# Shaping a nanobody against Clostridium WrbA

An isoleucine on a helix of the multimeric flavodoxin WrbA, from Clostridium, lies where the starting nanobody's framework meets two of its binding loops, CDR1 and CDR3. Many of the other residues in this site are charged.

Target sequence: MKILLICDKDKRTIPSEVLKKDLLEFFSYKNFETKVIEAGRNSFKHCIGCFSCWIKTPGKCVLKDSMSEVNKSYINSDIVIYLTPIIFGQYSANIKTIIDRAQPYCLPFFKVINGVIKHPLRYEKNPKEIIVAYGDDVTKEEKSTFQDLIDNHGRNYRDVFYSLKIEDNKKILDDLKKII

Starting nanobody: QVQLQESGGGLVQAGGSLRLSCAASGGTFSRFVAGWFRQAPGKEREFVAASSSNGSTTYYADSVRGRFTISRDNAKNTVYLEMNSLKPEDTAVYYCAAVRTRSSSDDEDGYKTFWGQGTQVTVSS

The two are predicted to dock like this:
Amino acid sequence: MKILLICDKDKRTIPSEVLKKDLLEFFSYKNFETKVIEAGRNSFKHCIGCFSCWIKTPGKCVLKDSMSEVNKSYINSDIVIYLTPIIFGQYSANIKTIIDRAQPYCLPFFKVINGVIKHPLRYEKNPKEIIVAYGDDVTKEEKSTFQDLIDNHGRNYRDVFYSLKIEDNKKILDDLKKII
Amino acid sequence: QVQLQESGGGLVQAGGSLRLSCAASGGTFSRFVAGWFRQAPGKEREFVAASSSNGSTTYYADSVRGRFTISRDNAKNTVYLEMNSLKPEDTAVYYCAAVRTRSSSDDEDGYKTFWGQGTQVTVSS
């Protein structure tokens, strides 16, 4: 089992740090191959929208930074977990940068998938994506906005968990153990 | 309701040591996971360390592991951060933080982080 855990380096809470350590301890106990990526403000260049990864260098971004290694880790993983704060109902900028750089996974044509116009994925085998969203002042409206973002951005069956208080973590861990 | 007050900050030379204290009033730390965050000028507030409510489990940021020790004395309603081998990059305002270990689903305080006002730590080269 290969796990990729993508974390926000800058915006952290006590519940999120406790959960992160408990997850890593569980993965270590199960002998899963685990890679952790800490996304900071300057960790990766932003996508420039050139589309070279679709046509000129299929599957490879022209930007020369460590994001190429993140993309390799992503496609070679069985499970990818995004541990992200909720910022005004959205991903943090650090996590959003990684998500935006996912263009090499897409093919350069459109297809209707579940009533939404999308680019098909370049690879037949893709990791299961899990989102663990956290924050220590998240309103009901912000949580609802974030859920809408996830529902429209990803697949209908993407697992999303909310770590908004310390006691949420036990249920999240129990549920993750069932699906990993 | 619960109020947190930090103390023990100051100026220290690189390689030196400092001990921060966080006293709670209006509540008891035995019902909280408590810890420390820090914020350097122009940077986001970052996690430093946390202690489970009975002190049996401790959590550290990688940047401080092996140099900092969090501890607590629930009888004194106080959490400590012992900082050793200090570096100039440890210069920041240090904030005590706490979250409740249990709450009802209707208790807004159950997911709220309580913050102290911060104490300045300055590490000179």
């Amino acid at each position: 089992m290969k796990i990729l855990l993508i974390c926000d380096k800058d915006k952290r809470t006590i519940p999120s740090e406790v959960l992160k350590k408990d997850l890593l301890e569980f993965f270590s106990y199960k002998n899963f191959e685990t890679k952790v990526i800490e996304a900071g403000r300057n960790s990766f260049k932003h996508c420039i929208g050139c589309f070279s990864c679709w046509i000129k260098t299929p599957g490879k971004c022209v930007l020369k930074d460590s994001m190429s290694e993140v993309n390799k880790s992503y496609i070679n993983s069985d499970i990818v977990i995004y541990l992200t704060p909720i910022i005004f109902g959205q991903y943090s900028a650090n996590i959003k940068t990684i998500i935006d750089r996912a263009q090499p996974y897409c093919l350069p044509f459109f297809k209707v998938i579940n009533g939404v116009i999308k680019h098909p994925l370049r690879y037949e085998k893709n990791p299961k994506e899990i989102i663990v969203a956290y924050g220590d002042d998240v309103t009901k409206e912000e949580k609802s906005t974030f859920q809408d973002l996830i529902d429209n951005h990803g697949r209908n069956y993407r697992d999303v968990f909310y770590s908004l208080k310390i006691e949420d973590n036990k249920k999240i861990l129990d549920d993750l153990k069932k699906i990993i | 309701q619960v109020q947190l007050q930090e103390s023990g900050g100051g100026l220290v030379q690189a390689g030196g040591s400092l001990r921060l204290s966080c006293a709670a009033s209006g509540g008891t730390f035995s019902r909280f996971v408590a810890g420390w965050f820090r914020q350097a000028p122009g940077k986001e507030r970052e996690f430093v360390a946390a202690s489970s409510s009975n002190g049996s489990t401790t959590y550290y940021a990688d940047s401080v592991r092996g140099r900092f020790t969090i501890s607590r004395d629930n009888a004194k309603n106080t959490v400590y951060l012992e900082m050793n081998s200090l570096k100039p990059e440890d210069t920041a305002v240090y904030y005590c933080a706490a979250v409740r270990t249990r709450s009802s689903s209707d208790d807004e305080d159950g997911y709220k982080t309580f913050w102290g006002q911060g104490t300045q730590v300055t590490v000179s080269s």

All structures and outcomes here come from computation rather than measurement. Numbering runs sequentially along each chain, not by an antibody scheme, and that isoleucine is target I14. Each candidate is made from, and compared with, the parent sequence, meaning the best design so far. Numbered positions always belong to the binder.

## The helix face and the contact with target E167

What comes of Y to F at position 59, which rests against target V18 and K21, together with T to R at position 101, which grazes target I166 and E167?

Predicted affinity falls sharply, and no reliable bound arrangement emerges. Either the missing hydroxyl or the added bulk and charge could be responsible.

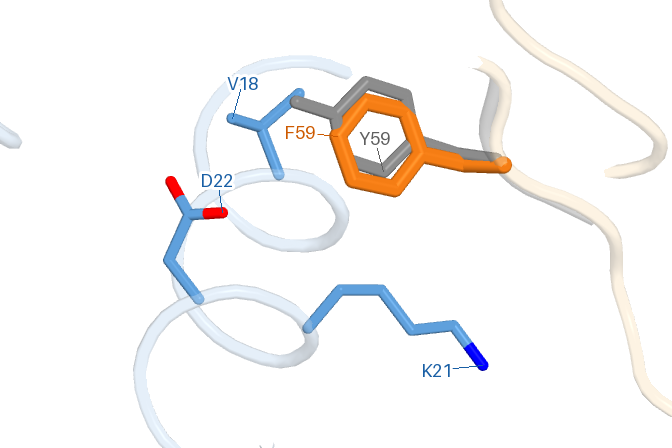
Y to F at position 59 near target V18, K21 and D22, with the old side chain gray, the new one orange and target residues blue. Throughout, dashed lines are the polar contacts of just the one model drawn; some don't hold up in repeat predictions, and the text doesn't count them.

In CDR3, binder S103 hydrogen-bonds to target E167 through both backbone and side chain. What does S to G at position 103 do?

It is predicted to diminish binding. The backbone bond survives, so the cost probably comes from losing the side-chain bond or loosening the loop.

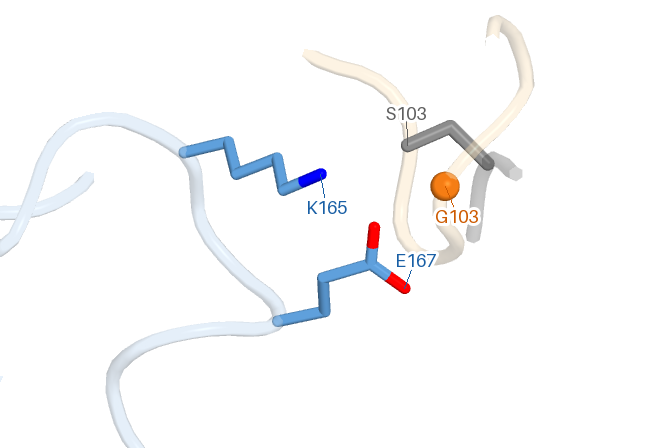
S to G at position 103, with target K165 and E167.

How does G to F at position 35 fare, where the CDR1 glycine only brushes target I14?

The candidate badly underperforms in silico and cannot be placed reliably on the target. A phenyl ring may simply not fit where there was no side chain.

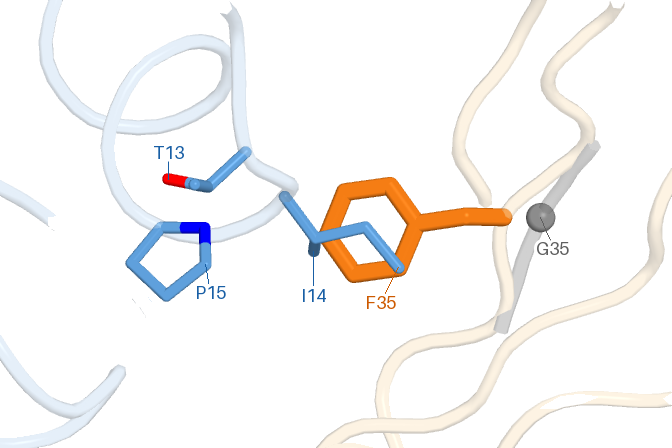
G to F at position 35, beside target T13, I14 and P15.

What about Y to F at position 59 alone, changing the CDR2 ring that lies on target V18 and K21?

The modelled interaction gets much weaker, with no dependable complex. Only the hydroxyl is removed, which suggests that this partly polar patch favors a ring with a polar tip, although the parent's packing contacts do not explain so large an effect.

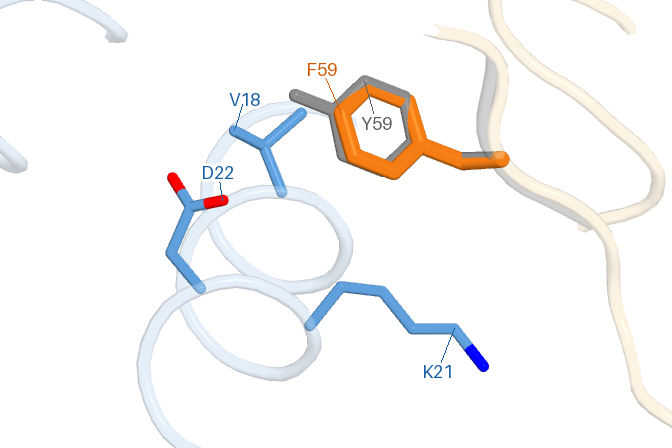
Y to F at position 59, with target V18, K21 and D22.

Suppose Y to R at position 59 replaces that ring, alongside R to Y at positions 100 and 102, which skim target I166 and E167 respectively?

Predicted affinity drops steeply, leaving the binding geometry uncertain. Arginine may sit poorly beside the positive target K21, but the substitutions are not tested separately.

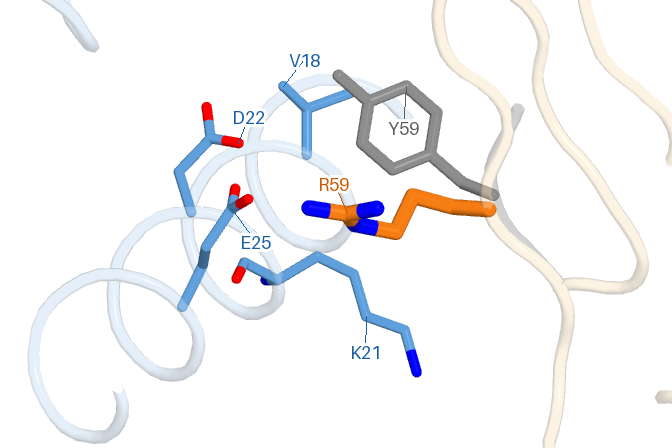
Y to R at position 59, near target V18, K21, D22 and E25.

## CDR3 and the target loops

Binder A98 lightly touches target I14, binder V99 packs against it, and binder Y111 leans on target L164 and K165. What follows from A to L at position 98, V to T at position 99 and Y to W at position 111?

The combination is predicted to diminish binding greatly, and it yields no trustworthy structure of the complex. The enlarged side chains may crowd the loop, while threonine brings a polar group to a hydrophobic contact.

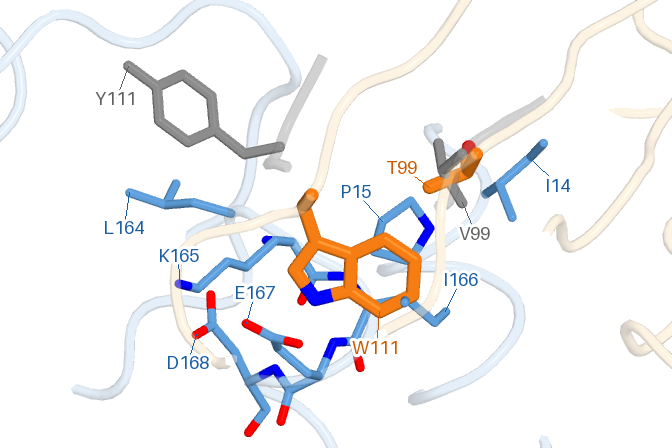
Y to W at position 111 and V to T at position 99, with target I14, P15, L164 and K165.

And A to M at position 98, at the fringe of target I14, with R to H at position 102 and S to Y at position 103, which respectively graze and hydrogen-bond to target E167?

This candidate underperforms by a wide margin in silico, without a settled placement. Added bulk and the loss of serine's bond are both plausible causes.

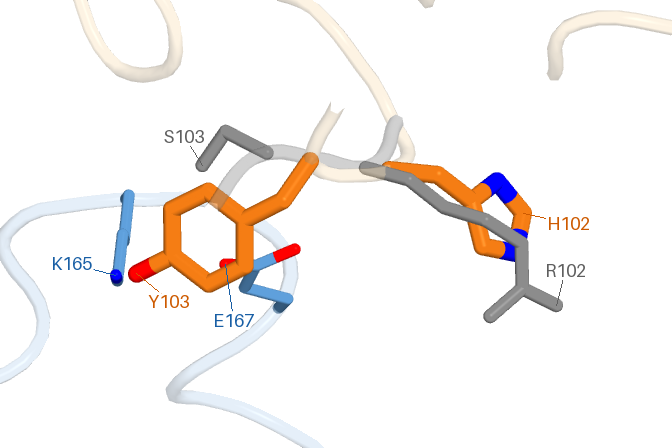
S to Y at position 103 and R to H at position 102, near target K165 and E167.

What happens with Y to E at position 111, where the tyrosine lies against target L164 and K165?

Predicted affinity rises, and this becomes the parent sequence. Binder E111 still packs against target K165 and now forms backbone-to-backbone hydrogen bonds with target D137 and L164. Binder D107 gains a backbone bond to target K165, and binder D109 engages target K140, though binder F37 loses touch with target R12. Since the new bonds at position 111 use the main chain, shedding the bulky ring may matter more than adding a charge.

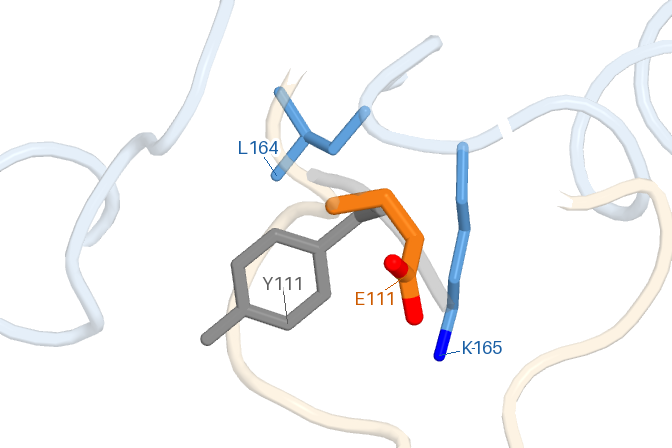
Y to E at position 111, with target L164 and K165.

Binder T101 brushes target I166 and E167, binder S103 contacts target K165 and E167, and binder T113 hydrogen-bonds to target D136. How do T to D at position 101, S to R at position 103 and T to F at position 113 play out?

The modelled interaction gets far weaker, and its geometry is unresolved. Aspartate might repel target E167, and phenylalanine cannot supply threonine's side-chain bond, but no single cause is isolated.

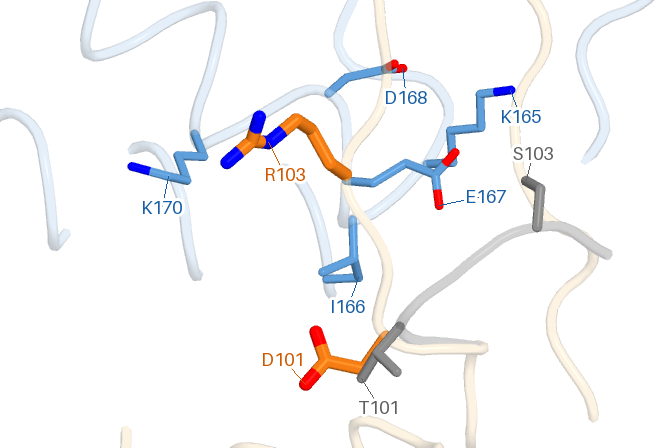
S to R at position 103 and T to D at position 101, beside target K165, I166, E167 and D168.

What if G to D at position 35, next to target I14, joins D to N at position 109 and T to S at position 113, which hydrogen-bond to target K140 and D136 respectively?

Predicted affinity falls a long way, with no credible bound structure. The latter substitutions are chemically mild, so the charge beside hydrophobic target I14 is a reasonable but unproven suspect.

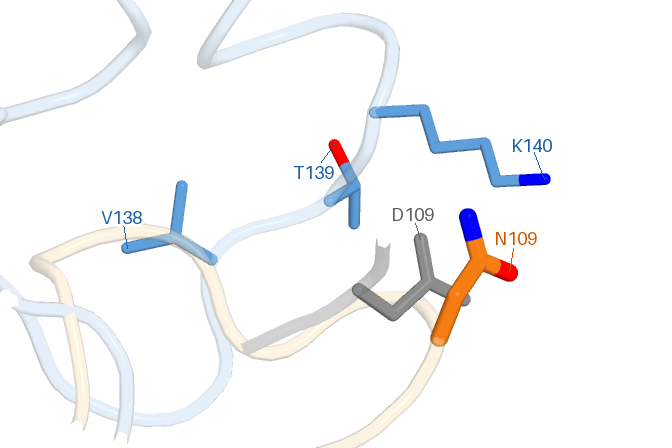
D to N at position 109, with target V138, T139 and K140.

Binder D109 lies against target K140 and bonds to its backbone, while binder E111 contacts target D137, L164 and K165. What is the effect of D to V at position 109 with E to S at position 111?

The pair is predicted to boost binding and is carried forward. Binder V109 packs against target K140 and K143, presumably along their hydrocarbon stems. Binder S111 keeps the earlier contacts and adds a side-chain bond to the backbone of target L164, a job that suits a short hydroxyl side chain. Either substitution could drive the gain.

Elsewhere, binder F37 returns to target R12, binder S103 regains its side-chain bond to target E167, and the backbone bond to target K165 passes from binder D107 to E108.

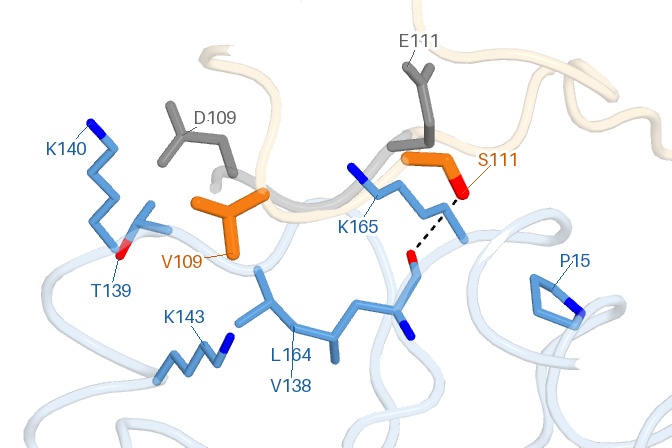
E to S at position 111 and D to V at position 109, with target K140, K143, L164 and K165.

How about Y to R at position 59, on target V18 and K21, plus V to Y at position 99, nestled among target I14, P15 and I166, and G to Y at position 110, whose backbone pairs with that of target V138?

In silico the candidate underperforms severely and finds no convincing placement. It repeats a substitution from an earlier poor candidate, and the new tyrosines may also overfill tight spaces.

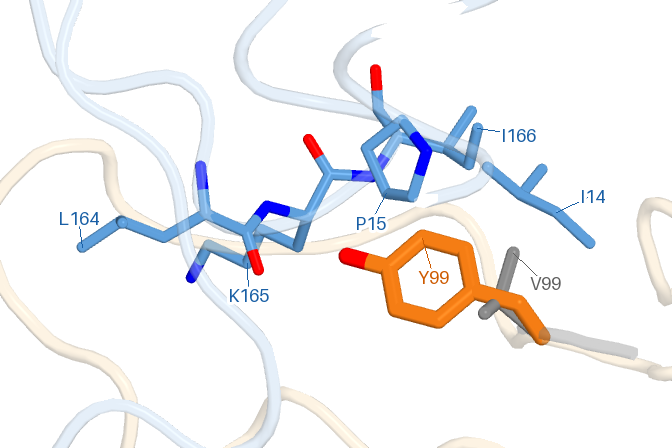
V to Y at position 99, among target I14, P15 and I166.

What results from T to A at position 28, which has no lasting target contact, and V to I at position 109, which rests on target K140 and K143?

Predicted affinity is essentially unchanged, so the parent sequence stays. Binder A28 remains out of steady contact, and binder I109 packs against target K140 alone. The slightly longer side chain appears to be tolerated.

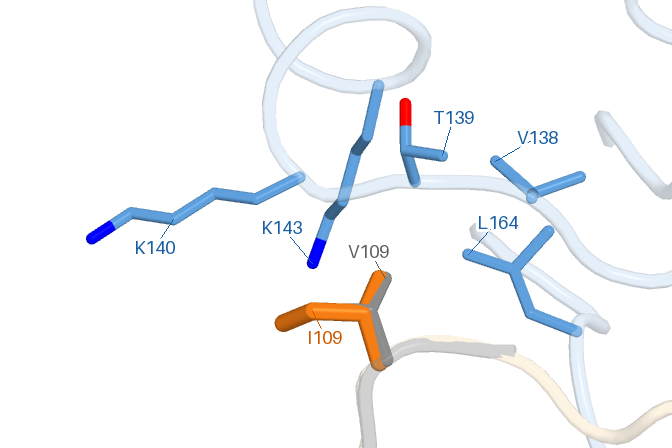
V to I at position 109, near target K140 and K143.

And if V to I at position 109, on those same lysines, comes with S to V at position 52, which lacks a steady contact, and T to V at position 101, which skims target I166 and E167?

The modelled interaction gets stronger, and all three substitutions enter the parent sequence. Their own contacts stay much the same and do not explain the gain. Binder Y59 now packs against and hydrogen-bonds to target D22, binder E44 trades a salt bridge with target K11 for packing on target K9, and binder S103 loses its bonds to target E167. The new valines may subtly reshape the loops, though neither is tested alone.

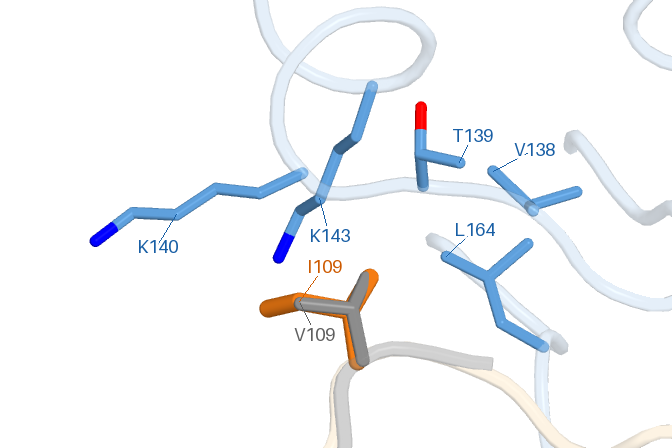
V to I at position 109, with target T139, K140 and K143.

Binder G110 now makes only glancing contact with target V138, L164 and K165. What does G to L at position 110 bring?

Predicted affinity falls sharply. Yet leucine packs against target T139, K140, K143 and L164 and pairs its backbone with target V138. Meanwhile, binder R102 and E108 lose their backbone bonds to target E167 and K165, among other shifts. Glycine probably permits a loop shape worth more than the added packing.

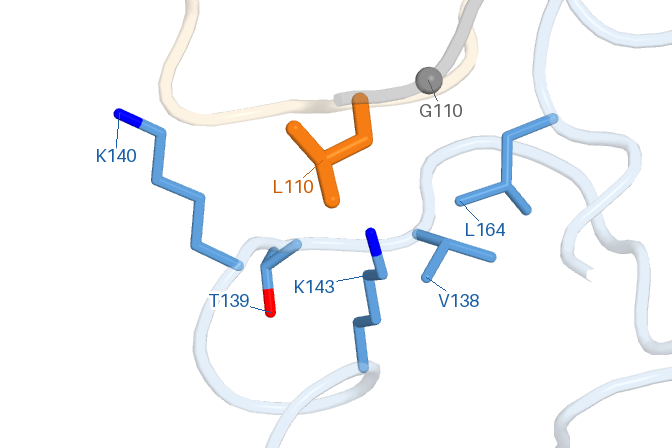
G to L at position 110, with target V138, T139, K140, K143 and L164.

## Around target I14, D137 and E167

What does A to F at position 34 do, given that the alanine scarcely reaches target I14?

The modelled interaction holds about level, and the substitution is not kept. The ring also only grazes target I14, perhaps because it points away from the interface. Binder V33 loses its packing on that residue, while several CDR3 hydrogen bonds rearrange.

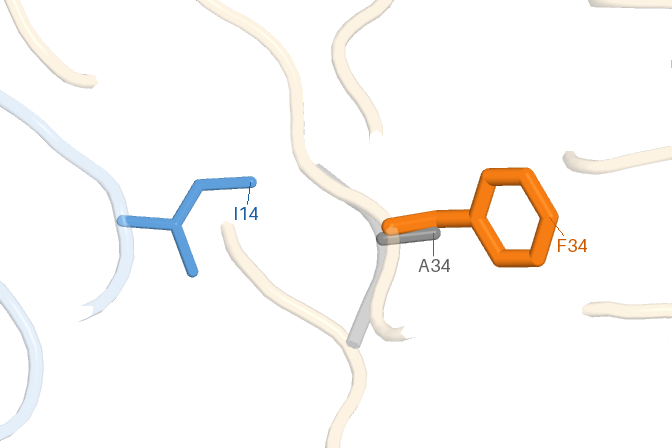
A to F at position 34, beside target I14.

How does the binder respond to R to Y at position 100, at the edge of target I166 and E167, with K to E at position 112, which packs against target D137?

Together they are predicted to diminish binding heavily, and no reliable complex forms in the model. Repulsion between the new glutamate and target D137 is plausible, though the tyrosine may contribute.

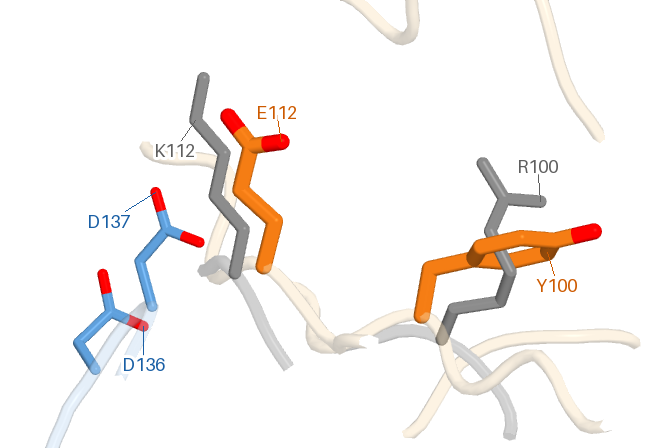
R to Y at position 100 and K to E at position 112, with target D136 and D137.

What about R to K at position 102, whose backbone hydrogen-bonds to target E167?

The candidate performs about as well in silico as the parent sequence, which is retained. Binder K102 only brushes target E167, but binder S103 gains bonds to target K165 and E167, which may compensate.

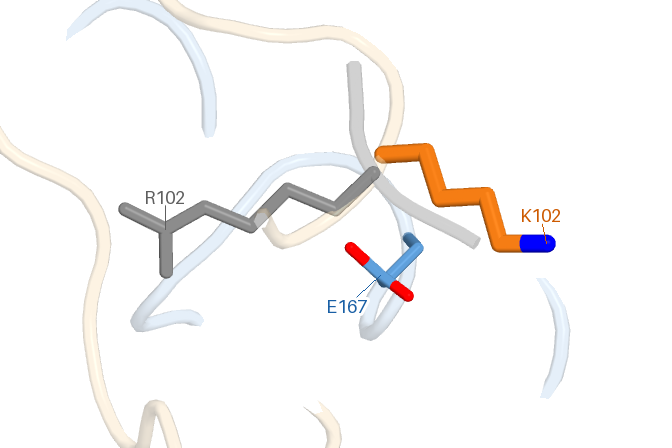
R to K at position 102, near target E167.

## The whole interface

The best design carries S to V at position 52, T to V at position 101, D to I at position 109 and Y to S at position 111. It far outperforms the starting nanobody in silico, and its interface is modelled with confidence.

Its sequence: QVQLQESGGGLVQAGGSLRLSCAASGGTFSRFVAGWFRQAPGKEREFVAASVSNGSTTYYADSVRGRFTISRDNAKNTVYLEMNSLKPEDTAVYYCAAVRVRSSSDDEIGSKTFWGQGTQVTVSS

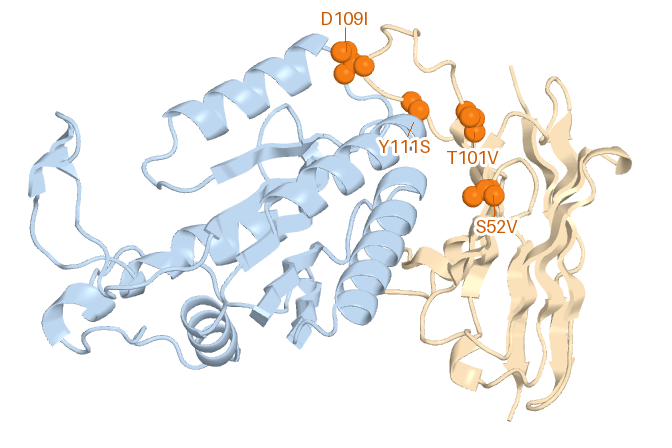
The final complex, with the target pale blue, the binder pale orange and side chains that differ from the start as orange spheres.

What does this target want from a binder?

The predictions favor hydrophobic cover for target I14, supplied by binder V33, F37 and V99. Further along the helix they favor tyrosine at position 59, packing against target V18 and K21 and hydrogen-bonding to target D22. The framework adds support, with binder F47 on target E17 and a salt bridge from binder D62 to target K21.

In CDR3, they favor a main chain that can hydrogen-bond to the target loops. The preferred stretch has a branched hydrophobic residue at position 109 against target K140 and K143, glycine at 110, and a small polar serine at 111. Binder K112 and T113 then meet the acidic target D137 and D136.

The predictions argue most directly against bulky replacements for the glycines at positions 35 and 110, loss of the hydroxyl at 59, glycine at 103 and a large ring at 111. Polar substitutions near target I14 and a negative charge at position 112 also look unfavorable, though that evidence comes only from combined substitutions.